# Antibody substitutions at an acidic and hydrophobic site on a sulfur carrier protein

An aspartate at the head of a short acidic run marks this site on the molybdopterin synthase sulfur carrier subunit from Tissierellia. Beside it lie hydrophobic strands and a proline-bearing tail. The binder is an antibody Fv.

Target sequence: MKVEVRYFATLRSKGIKKETIELPNEMQVSELLEKLNIKDEDVAILLVNGIITTSDTIIQDKDTISLFPPVGGG

Starting design: VH: EVKLVESEGGLVQPGSSMKFSCTASGFTFSDSNMAWVRQVPGKGLEWVANILVIENLIDYLDSLKSRFIISRDNAKNILYLQMSSLKSEDTATYYCARLRGYFSLDYWGQGTTLTVSS VL: DIVMTQSQKFMSTSVGDRVSVTCKASQNRSKYLAWYQQKPGQSPKALIYSISTRFSGVPDRFTGSGSGTDFTLTINNVQSEDLAYFCQQSSYARFTFGGGTKLEIK

Modelled complex:
């Protein structure tokens, strides 16, 4: 299956704004983050297909996943 | 100075609707994430809803999602909470608050009390 | 959702003492840990965010520490106005609060 991952702000540290990732099967977002070497704590806001959700959401074929880092302290 | 002022609370019957407003001053409201938090007598603090600048995202406590609507008027610097089908368990003091880094709440309003009683 | 547990609802202390208020989270989201103070009849006031960073204007007698799921607010030189303390954590934009710890000043 193929998914699109979109990175925002400091999560673009590799210079990538988005990428298409081929996955062998359906999995939780938490499993995808582990494969991408992204710590759970580094994601403050998670969208799947534009809908705010949590990392236990099951990823399906053609999903768009958007990752936003924490808002900096004042 | 940052100020958040909630509208007057009230006593309503179950099944009623109520709308709270929160007037903001002392900061750029349109650039700020905002939340509603309530303090339930005997049970403490409970998050109600947030409205985020990024992507205009809105989220609610799951149990409130069908009955509560958060909105904002950036031209007037007002945050709103529309509450419908009110139940006795909605009795609480409601606070508007500004969200900052790591979803911390750096400024809170004075609070406004809703009592839902037959 | 994260469950935040403050196991001590009340703590007795005296002015000038050093006390530690504890908070346990059901999940490890350390950076999203904040502490608030509330006086009777007043709204909460922000003390600390991201485990240990004080908000501007917060006295250095308030210190935050911890890691993983175990967090502590340490209050040095307890004042007569020190009353209730709540921890808070967020996960994916949702927040939960501890039940609070009330200091009883003697």
């Amino acid at each position: 299956m193929k998914v699109e991952v979109r990175y925002f702000a400091t999560l673009r540290s590799k210079g990538i704004k988005k990428e298409t990732i081929e996955l062998p099967n359906e999995m939780q977002v938490s499993e995808l983050l582990e494969k991408l070497n992204i710590k759970d704590e580094d994601v403050a806001i998670l969208l799947v297909n534009g809908i705010i959700t949590t990392s236990d959401t099951i990823i399906q074929d053609k999903d768009t996943i958007s990752l936003f880092p924490p808002v900096g302290g004042g | 100075e940052v100020k958040l002022v909630e509208s007057e609370g009230g006593l309503v019957q179950p099944g009623s609707s109520m709308k709270f407003s929160c007037t903001a001053s002392g900061f750029t409201f349109s650039d700020s994430n905002m939340a509603w938090v309530r303090q339930v007598p005997g049970k403490g603090l409970e998050w109600v809803a947030n409205i985020l600048v990024i992507e205009n995202l809105i989220d609610y406590l799951d149990s409130l999602k069908s009955r509560f609507i958060i909105s904002r008027d950036n031209a007037k610097n007002i945050l709103y909470l529309q509450m419908s089908s009110l139940k006795s368990e909605d009795t609480a003091t409601y606070y508007c608050a500004r969200l900052r880094g790591y979803f911390s709440l750096d400024y809170w309003g004075q609070g406004t009390t809703l009592t839902v009683s037959s | 959702d994260i469950v935040m547990t403050q196991s001590q609802k009340f703590m007795s202390t005296s002015v000038g003492d050093r006390v530690s208020v504890t908070c346990k989270a059901s999940q490890n989201r350390s950076k999203y840990l904040a502490w608030y103070q509330q006086k009777p009849g007043q709204s909460p006031k922000a003390l600390i965010y991201s485990i240990s960073t004080r908000f501007s204007g917060v006295p250095d007698r308030f210190t935050g520490s911890g890691s993983g799921t175990d967090f502590t607010l340490t209050i040095n030189n307890v004042q007569s106005e020190d009353l209730a303390y709540f921890c808070q954590q967020s996960s994916y934009a949702r927040f939960t609060f501890g039940g609070g710890t009330k200091l009883e000043i003697k």

All structures and effects on binding described here are computed, not measured. Numbering is sequential along each chain, and binder residues are labelled heavy or light. Each step is compared with the baseline, the best design so far, and its substitutions are carried forward only if it ranks higher.

## Step 1. Light Tyr49 and Tyr92

With leucine in place of light Tyr49 and glycine in place of light Tyr92, predicted binding is far weaker. In the baseline, light Tyr49 rests against target Gly73, while light Tyr92 hydrogen-bonds to target Asp40 and lies against Asp40, Val43, Leu46, Thr54 and Ser55. The variant cannot be placed reliably. Removing such a well-embedded ring is the likelier cause, although neither substitution is tested alone.

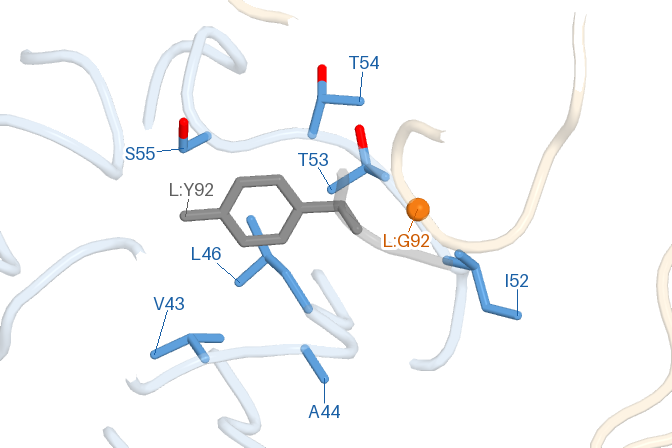
Glycine in place of light Tyr92 near target Val43, Leu46, Thr54 and Ser55, with the old side chain gray, the new residue orange and the target's residues blue. In every panel, a dashed line is a polar contact in that particular model; the description keeps to bonds found in a majority of the models.

## Step 2. Heavy Ile54 and Tyr102

Threonine in place of heavy Ile54, together with lysine in place of heavy Tyr102, ranks far lower. The original residues touch target Phe68 and Pro70, respectively, and the variant has no dependable binding geometry. Both substitutions offer more polar groups to nonpolar rings, so either could be responsible.

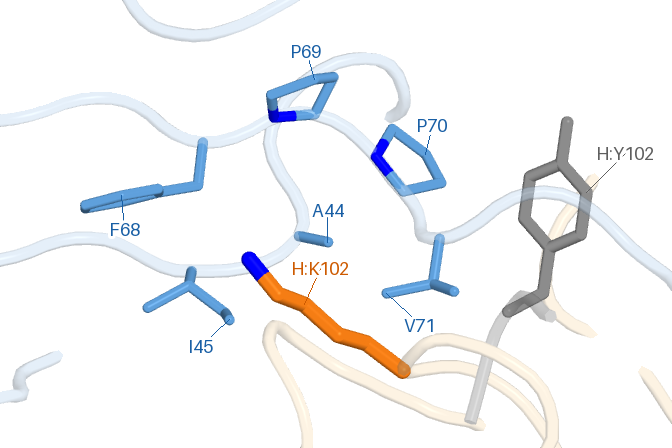
Lysine in place of heavy Tyr102, overlaid on the earlier design's pose, near target Ala44, Ile45 and Pro70.

## Step 3. Heavy Glu55

Leucine in place of heavy Glu55 is predicted to stabilize the complex. The glutamate only grazes target Phe68, and the leucine lightly brushes both Phe68 and Leu47. With so little added contact, the benefit may come from removing a charge in CDR-H2 beside hydrophobic strands. This variant becomes the baseline.

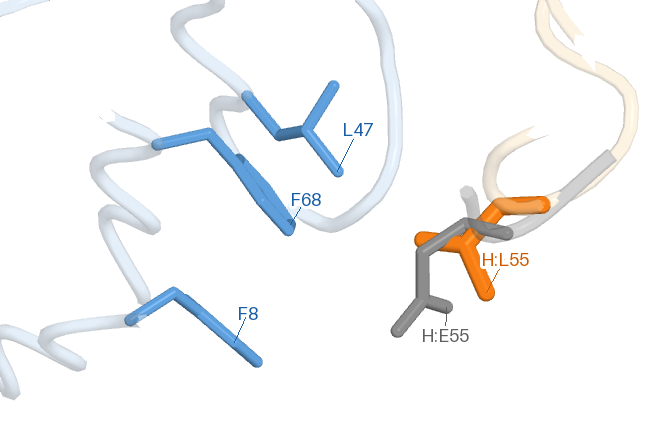
Leucine in place of heavy Glu55, near target Phe8, Leu47 and Phe68.

## Step 4. Light Ser91

Arginine in place of light Ser91 is inferior by the score. The serine, in CDR-L3, has no steady contact, whereas the arginine forms a salt bridge with target Asp40 and hydrogen-bonds to the backbone of Asp40 and Val43. Light Arg29 loses those same interactions, although light Ser30 gains contact with target Glu41. The new arginine appears to displace an existing partner of the acidic patch.

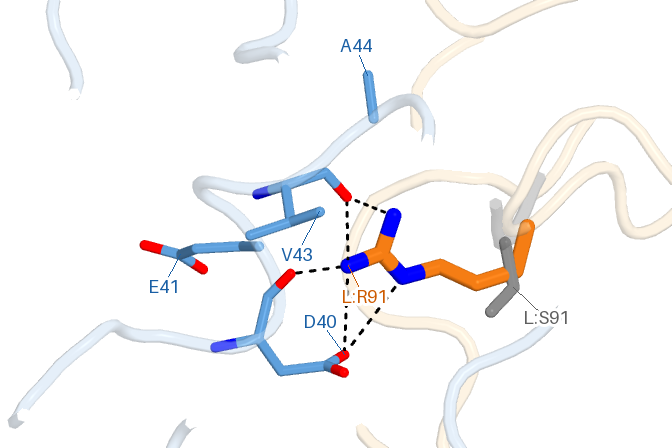
Arginine in place of light Ser91, near target Asp40, Glu41 and Val43.

## Step 5. Heavy Tyr102 and light Tyr32

A variant with histidine in place of heavy Tyr102 and proline in place of light Tyr32 is predicted to bind more weakly. The histidine trades contact with target Pro70 for contact with Gly73 and a hydrogen bond to the Gly74 backbone. The proline retains none of light Tyr32's contacts with target Glu41, Ala44 and Pro70. Light Arg29 also loses its hydrogen bonds to the target backbone, while light Arg94 reaches target Thr54. The loosening of CDR-L1 plausibly outweighs the gains.

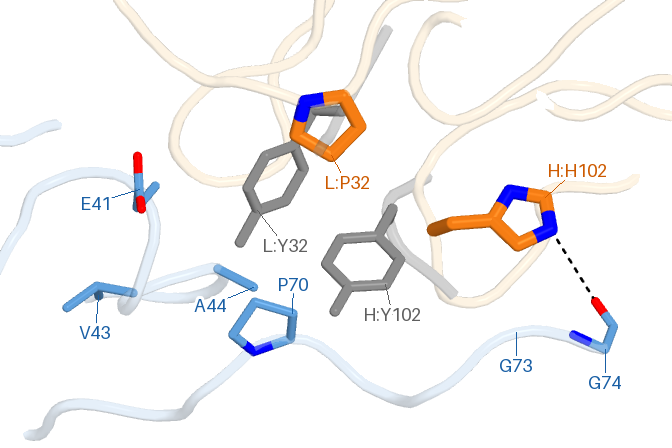
Histidine in place of heavy Tyr102 and proline in place of light Tyr32, near target Glu41, Pro70, Gly73 and Gly74.

## Step 6. Heavy Phe103 and light Ser91

With histidine in place of heavy Phe103 and arginine in place of light Ser91, predicted binding is stronger. Heavy Phe103 lies against target Ala44 and Ile45; the histidine meets Pro70 instead, and heavy Tyr102 takes over the vacated surface. Light Arg91 now forms salt bridges with target Asp40 and Asp56 and hydrogen-bonds to Ser55. Heavy Leu55 settles against target Phe68, although light Arg29 and Tyr32 lose hydrogen bonds to the target backbone.

Because the arginine alone ranks lower in step 4, the histidine may permit an arrangement that suits it, though the histidine is never tested by itself. Both substitutions enter the baseline.

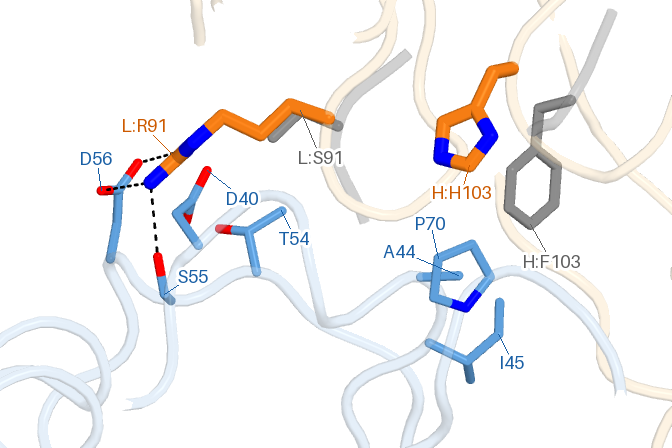
Arginine in place of light Ser91 and histidine in place of heavy Phe103, near target Asp40, Ile45, Asp56 and Pro70.

## Step 7. Heavy Leu57 and light Tyr92

Tryptophan in place of heavy Leu57 and isoleucine in place of light Tyr92 are together predicted to destabilize the complex greatly. In the baseline, heavy Leu57 touches target Leu47, and light Tyr92 hydrogen-bonds to target Asp40 and Ser55. No trustworthy arrangement emerges for the variant. Isoleucine cannot supply those hydrogen bonds, and tryptophan may be too bulky, but the effects cannot be separated.

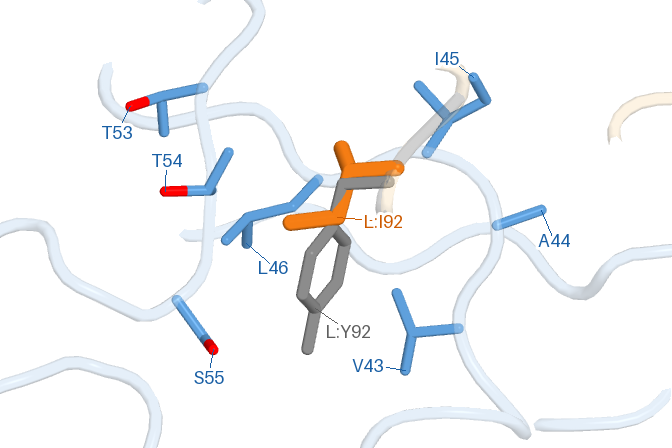
Isoleucine in place of light Tyr92, overlaid on the earlier design's pose, near target Val43, Leu46 and Ser55.

## Step 8. Light Lys31

Arginine in place of light Lys31 leaves predicted binding essentially unchanged. Both residues contact target Glu41, hydrogen-bond to it through their backbone, and form a salt bridge with Asp42. Arginine adds a hydrogen bond to the Glu41 backbone without evident benefit, suggesting that either positive side chain suffices. The baseline keeps lysine.

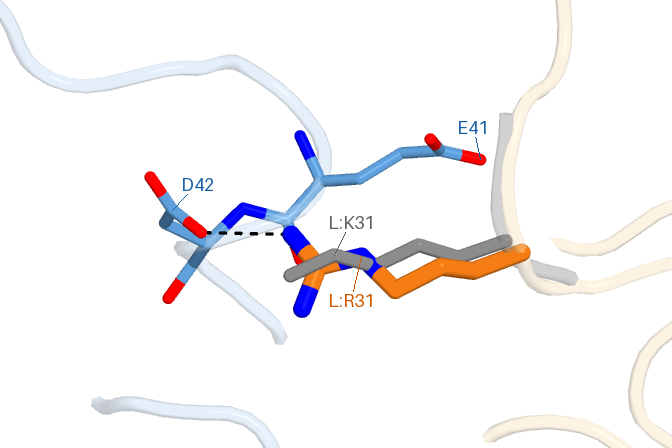
Arginine in place of light Lys31, beside target Glu41 and Asp42.

## Step 9. Heavy Leu57 and light Tyr92

The combination of asparagine in place of heavy Leu57 and arginine in place of light Tyr92 is far inferior by the score. Its position on the target is uncertain. Asparagine is probably a poor partner for target Leu47, and arginine, despite the nearby acids, may not reproduce the tyrosine ring's fit against target Val43 and Leu46.

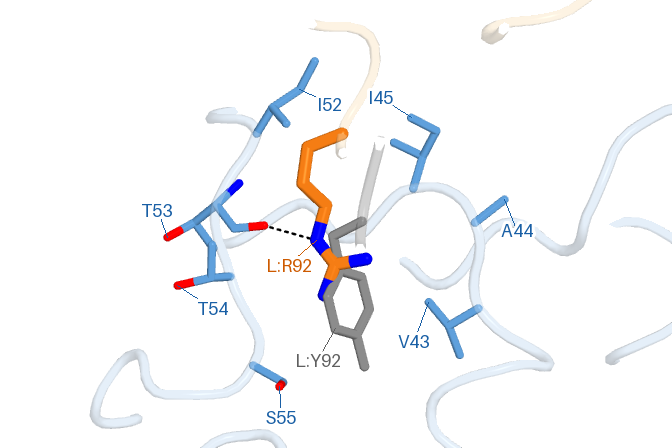
Arginine in place of light Tyr92, near target Val43, Thr54 and Ser55.

## Step 10. Light Arg94

Isoleucine in place of light Arg94 ranks far lower. The arginine lies against target Thr54, and the variant cannot be modelled in place with confidence. This modest contact does not explain so large a loss, but the substitution stands alone, so the position is clearly sensitive in the predictions.

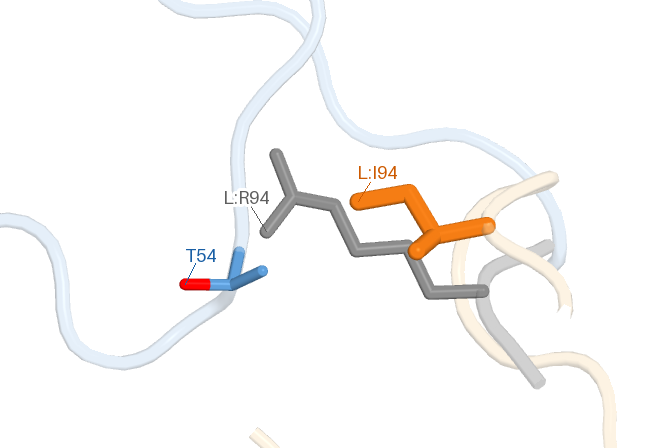
Isoleucine in place of light Arg94, beside target Thr54.

## Step 11. Heavy Ile54

Methionine in place of heavy Ile54 ranks about level with the baseline. It preserves the contact with target Phe68 and extends to Ile45, but heavy Leu55 loses its own contact with Phe68. The gain and loss may cancel, and isoleucine is retained.

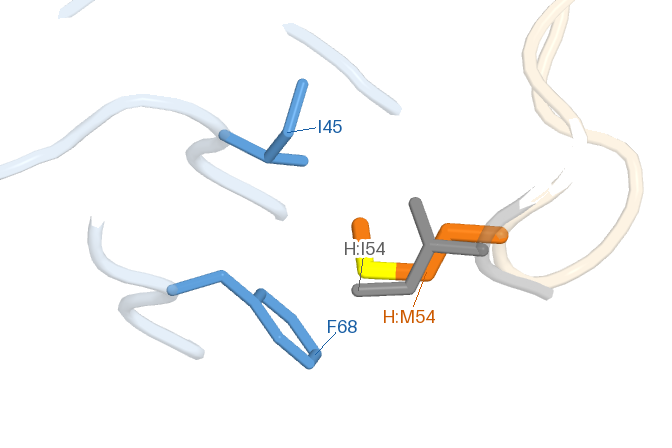
Methionine in place of heavy Ile54, beside target Ile45 and Phe68.

## Step 12. Light Tyr32 and Tyr92

With aspartate in place of light Tyr32 and proline in place of light Tyr92, the antibody is predicted to bind far more weakly. Baseline light Tyr32 touches target Glu41 and Pro70, while light Tyr92 spans the surface between target Asp40 and Ser55. The variant's contacts cannot be assigned reliably. Aspartate may be repelled by the acidic patch, and proline removes the aromatic ring and could distort CDR-L3.

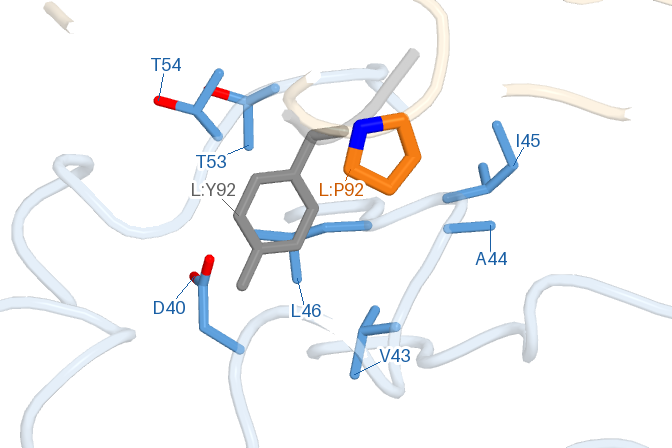
Proline in place of light Tyr92, overlaid on the earlier design's pose, near target Asp40, Val43, Leu46 and Thr54.

## Step 13. Light Arg91 and Ala93

Tyrosine in place of light Arg91, with serine in place of light Ala93, weakens predicted binding. The tyrosine touches target Asp40 and Thr54 and keeps the hydrogen bond to Ser55, but the salt bridges to Asp40 and Asp56 disappear. Where alanine only skims target Ala44 and Ile45, serine hydrogen-bonds to the Ala44 backbone. That gain apparently fails to offset the lost charge pairing.

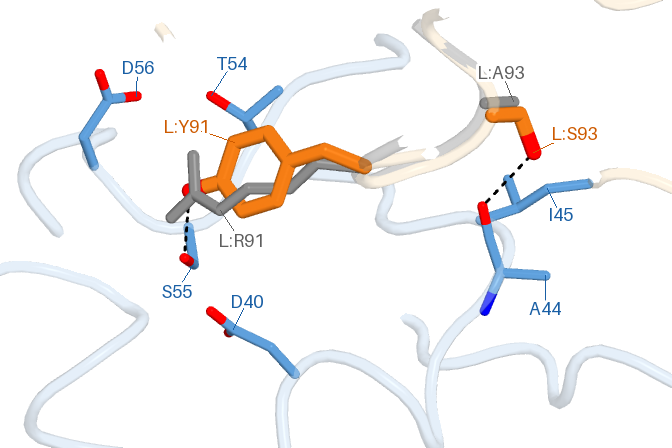
Tyrosine in place of light Arg91 and serine in place of light Ala93, near target Asp40, Ala44, Ser55 and Asp56.

## Step 14. Light Tyr32 and Ser90

A design with phenylalanine in place of light Tyr32 and alanine in place of light Ser90 is predicted to bind more tightly. The phenylalanine stays against target Pro70, and a hydrogen bond from its backbone to Glu41 replaces the tyrosine's packing there. Light position 90 has no steady target contact before or after, and light Arg29 loses a salt bridge with target Glu41.

The contacts do not readily explain the gain. Each substitution removes a hydroxyl, which might help the loops settle, and both pass into the baseline.

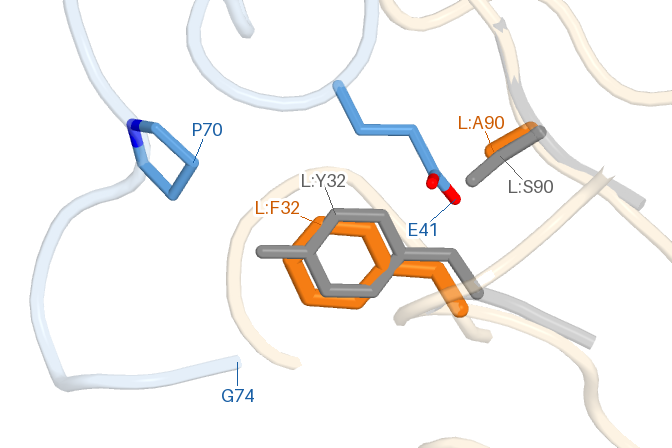
Phenylalanine in place of light Tyr32 and alanine in place of light Ser90, with target Glu41, Pro70 and Gly74.

## Step 15. Light Ser50 and Arg91

Tyrosine in place of light Ser50 and lysine in place of light Arg91 give a design that ranks lower. Neither residue at light position 50 steadily engages the target. Lysine keeps the salt bridge with target Asp40 but lacks arginine's links to Ser55 and Asp56, and light Arg29 and Lys31 lose contacts with target Glu41. Charge alone seems insufficient, perhaps because arginine's broader head spans the aspartates better.

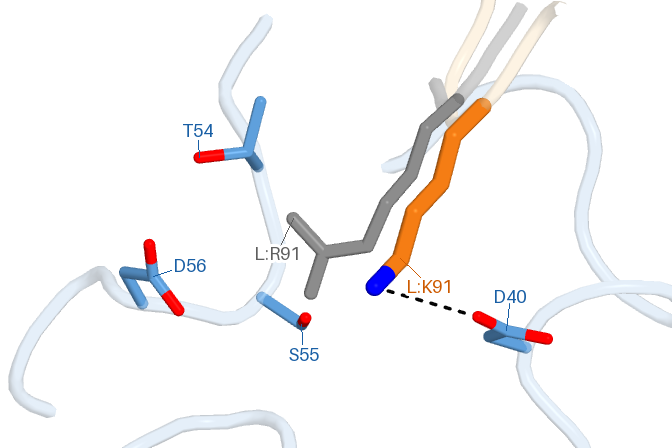
Lysine in place of light Arg91, near target Asp40, Ser55 and Asp56.

## Step 16. Light Ser50 and Arg91

Aspartate in place of light Ser50, with tyrosine in place of light Arg91, is predicted to destabilize the complex. Light position 50 still makes no steady contact. As in step 13, the tyrosine touches target Asp40 and Thr54 and hydrogen-bonds to Ser55, without arginine's salt bridges. Light Arg29 picks up target Ser55 and Asp56, and heavy Tyr102 meets target Pro70, but light Arg29 and Ser30 give up contacts with target Glu41. The compensation appears incomplete.

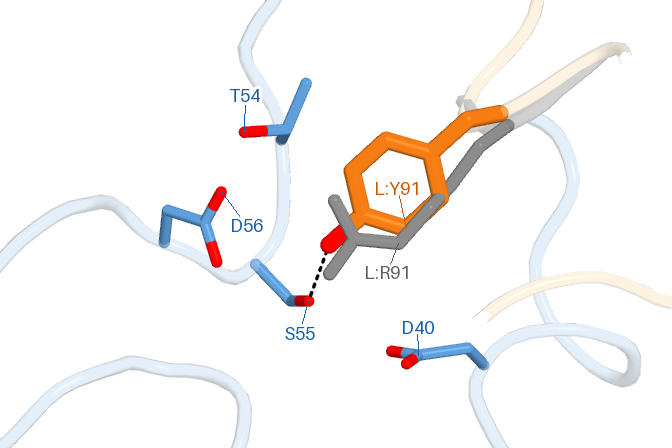
Tyrosine in place of light Arg91, near target Asp40, Thr54, Ser55 and Asp56.

## Final design

The best design is that of step 14, which ranks far higher than the start and has a confidently predicted interface. It carries heavy Leu55 and His103 with light Phe32, Ala90 and Arg91.

Final sequence: VH: EVKLVESEGGLVQPGSSMKFSCTASGFTFSDSNMAWVRQVPGKGLEWVANILVILNLIDYLDSLKSRFIISRDNAKNILYLQMSSLKSEDTATYYCARLRGYHSLDYWGQGTTLTVSS VL: DIVMTQSQKFMSTSVGDRVSVTCKASQNRSKFLAWYQQKPGQSPKALIYSISTRFSGVPDRFTGSGSGTDFTLTINNVQSEDLAYFCQQARYARFTFGGGTKLEIK

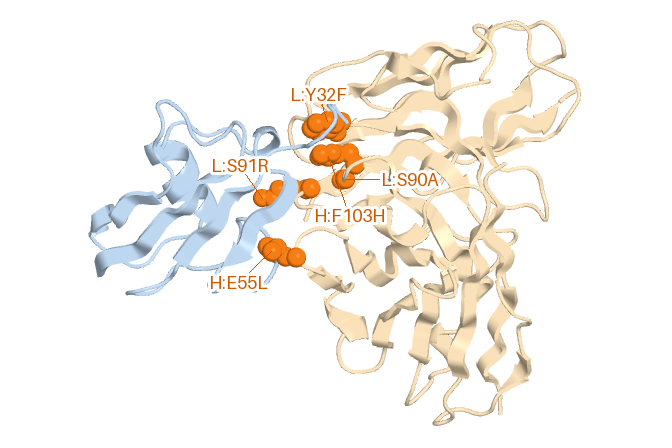
The whole final complex, with the target pale blue, the binder pale orange and the side chains that differ from the start as orange spheres.

## What the target wants from a binder

At the acidic patch, the predictions favor positive side chains: light Arg29 at target Asp40, lysine or arginine at light position 31 facing target Asp42, and light Arg91 between target Asp40 and Asp56. Light Arg91 is favored alongside heavy His103, but not with the original phenylalanine. The predictions also favor keeping light Arg94 against target Thr54, and light Tyr92, which combines a hydrogen bond to target Asp40 with broad packing. Every variant lacking that tyrosine ranks far lower, although each carries a second substitution.

On the nonpolar surface, the favored design sets hydrophobic residues at heavy positions 54, 55 and 57 against target Phe68 and Leu47. Rings cover the remainder, with heavy Tyr102 on target Ala44, Ile45 and Val71, and heavy His103 and light Phe32 on target Pro70.

Judged mostly from paired substitutions, the changes to avoid are polar residues facing the hydrophobic strands, proline or aspartate at light position 32, lysine or tyrosine in place of light Arg91, and added charges that merely displace an existing partner.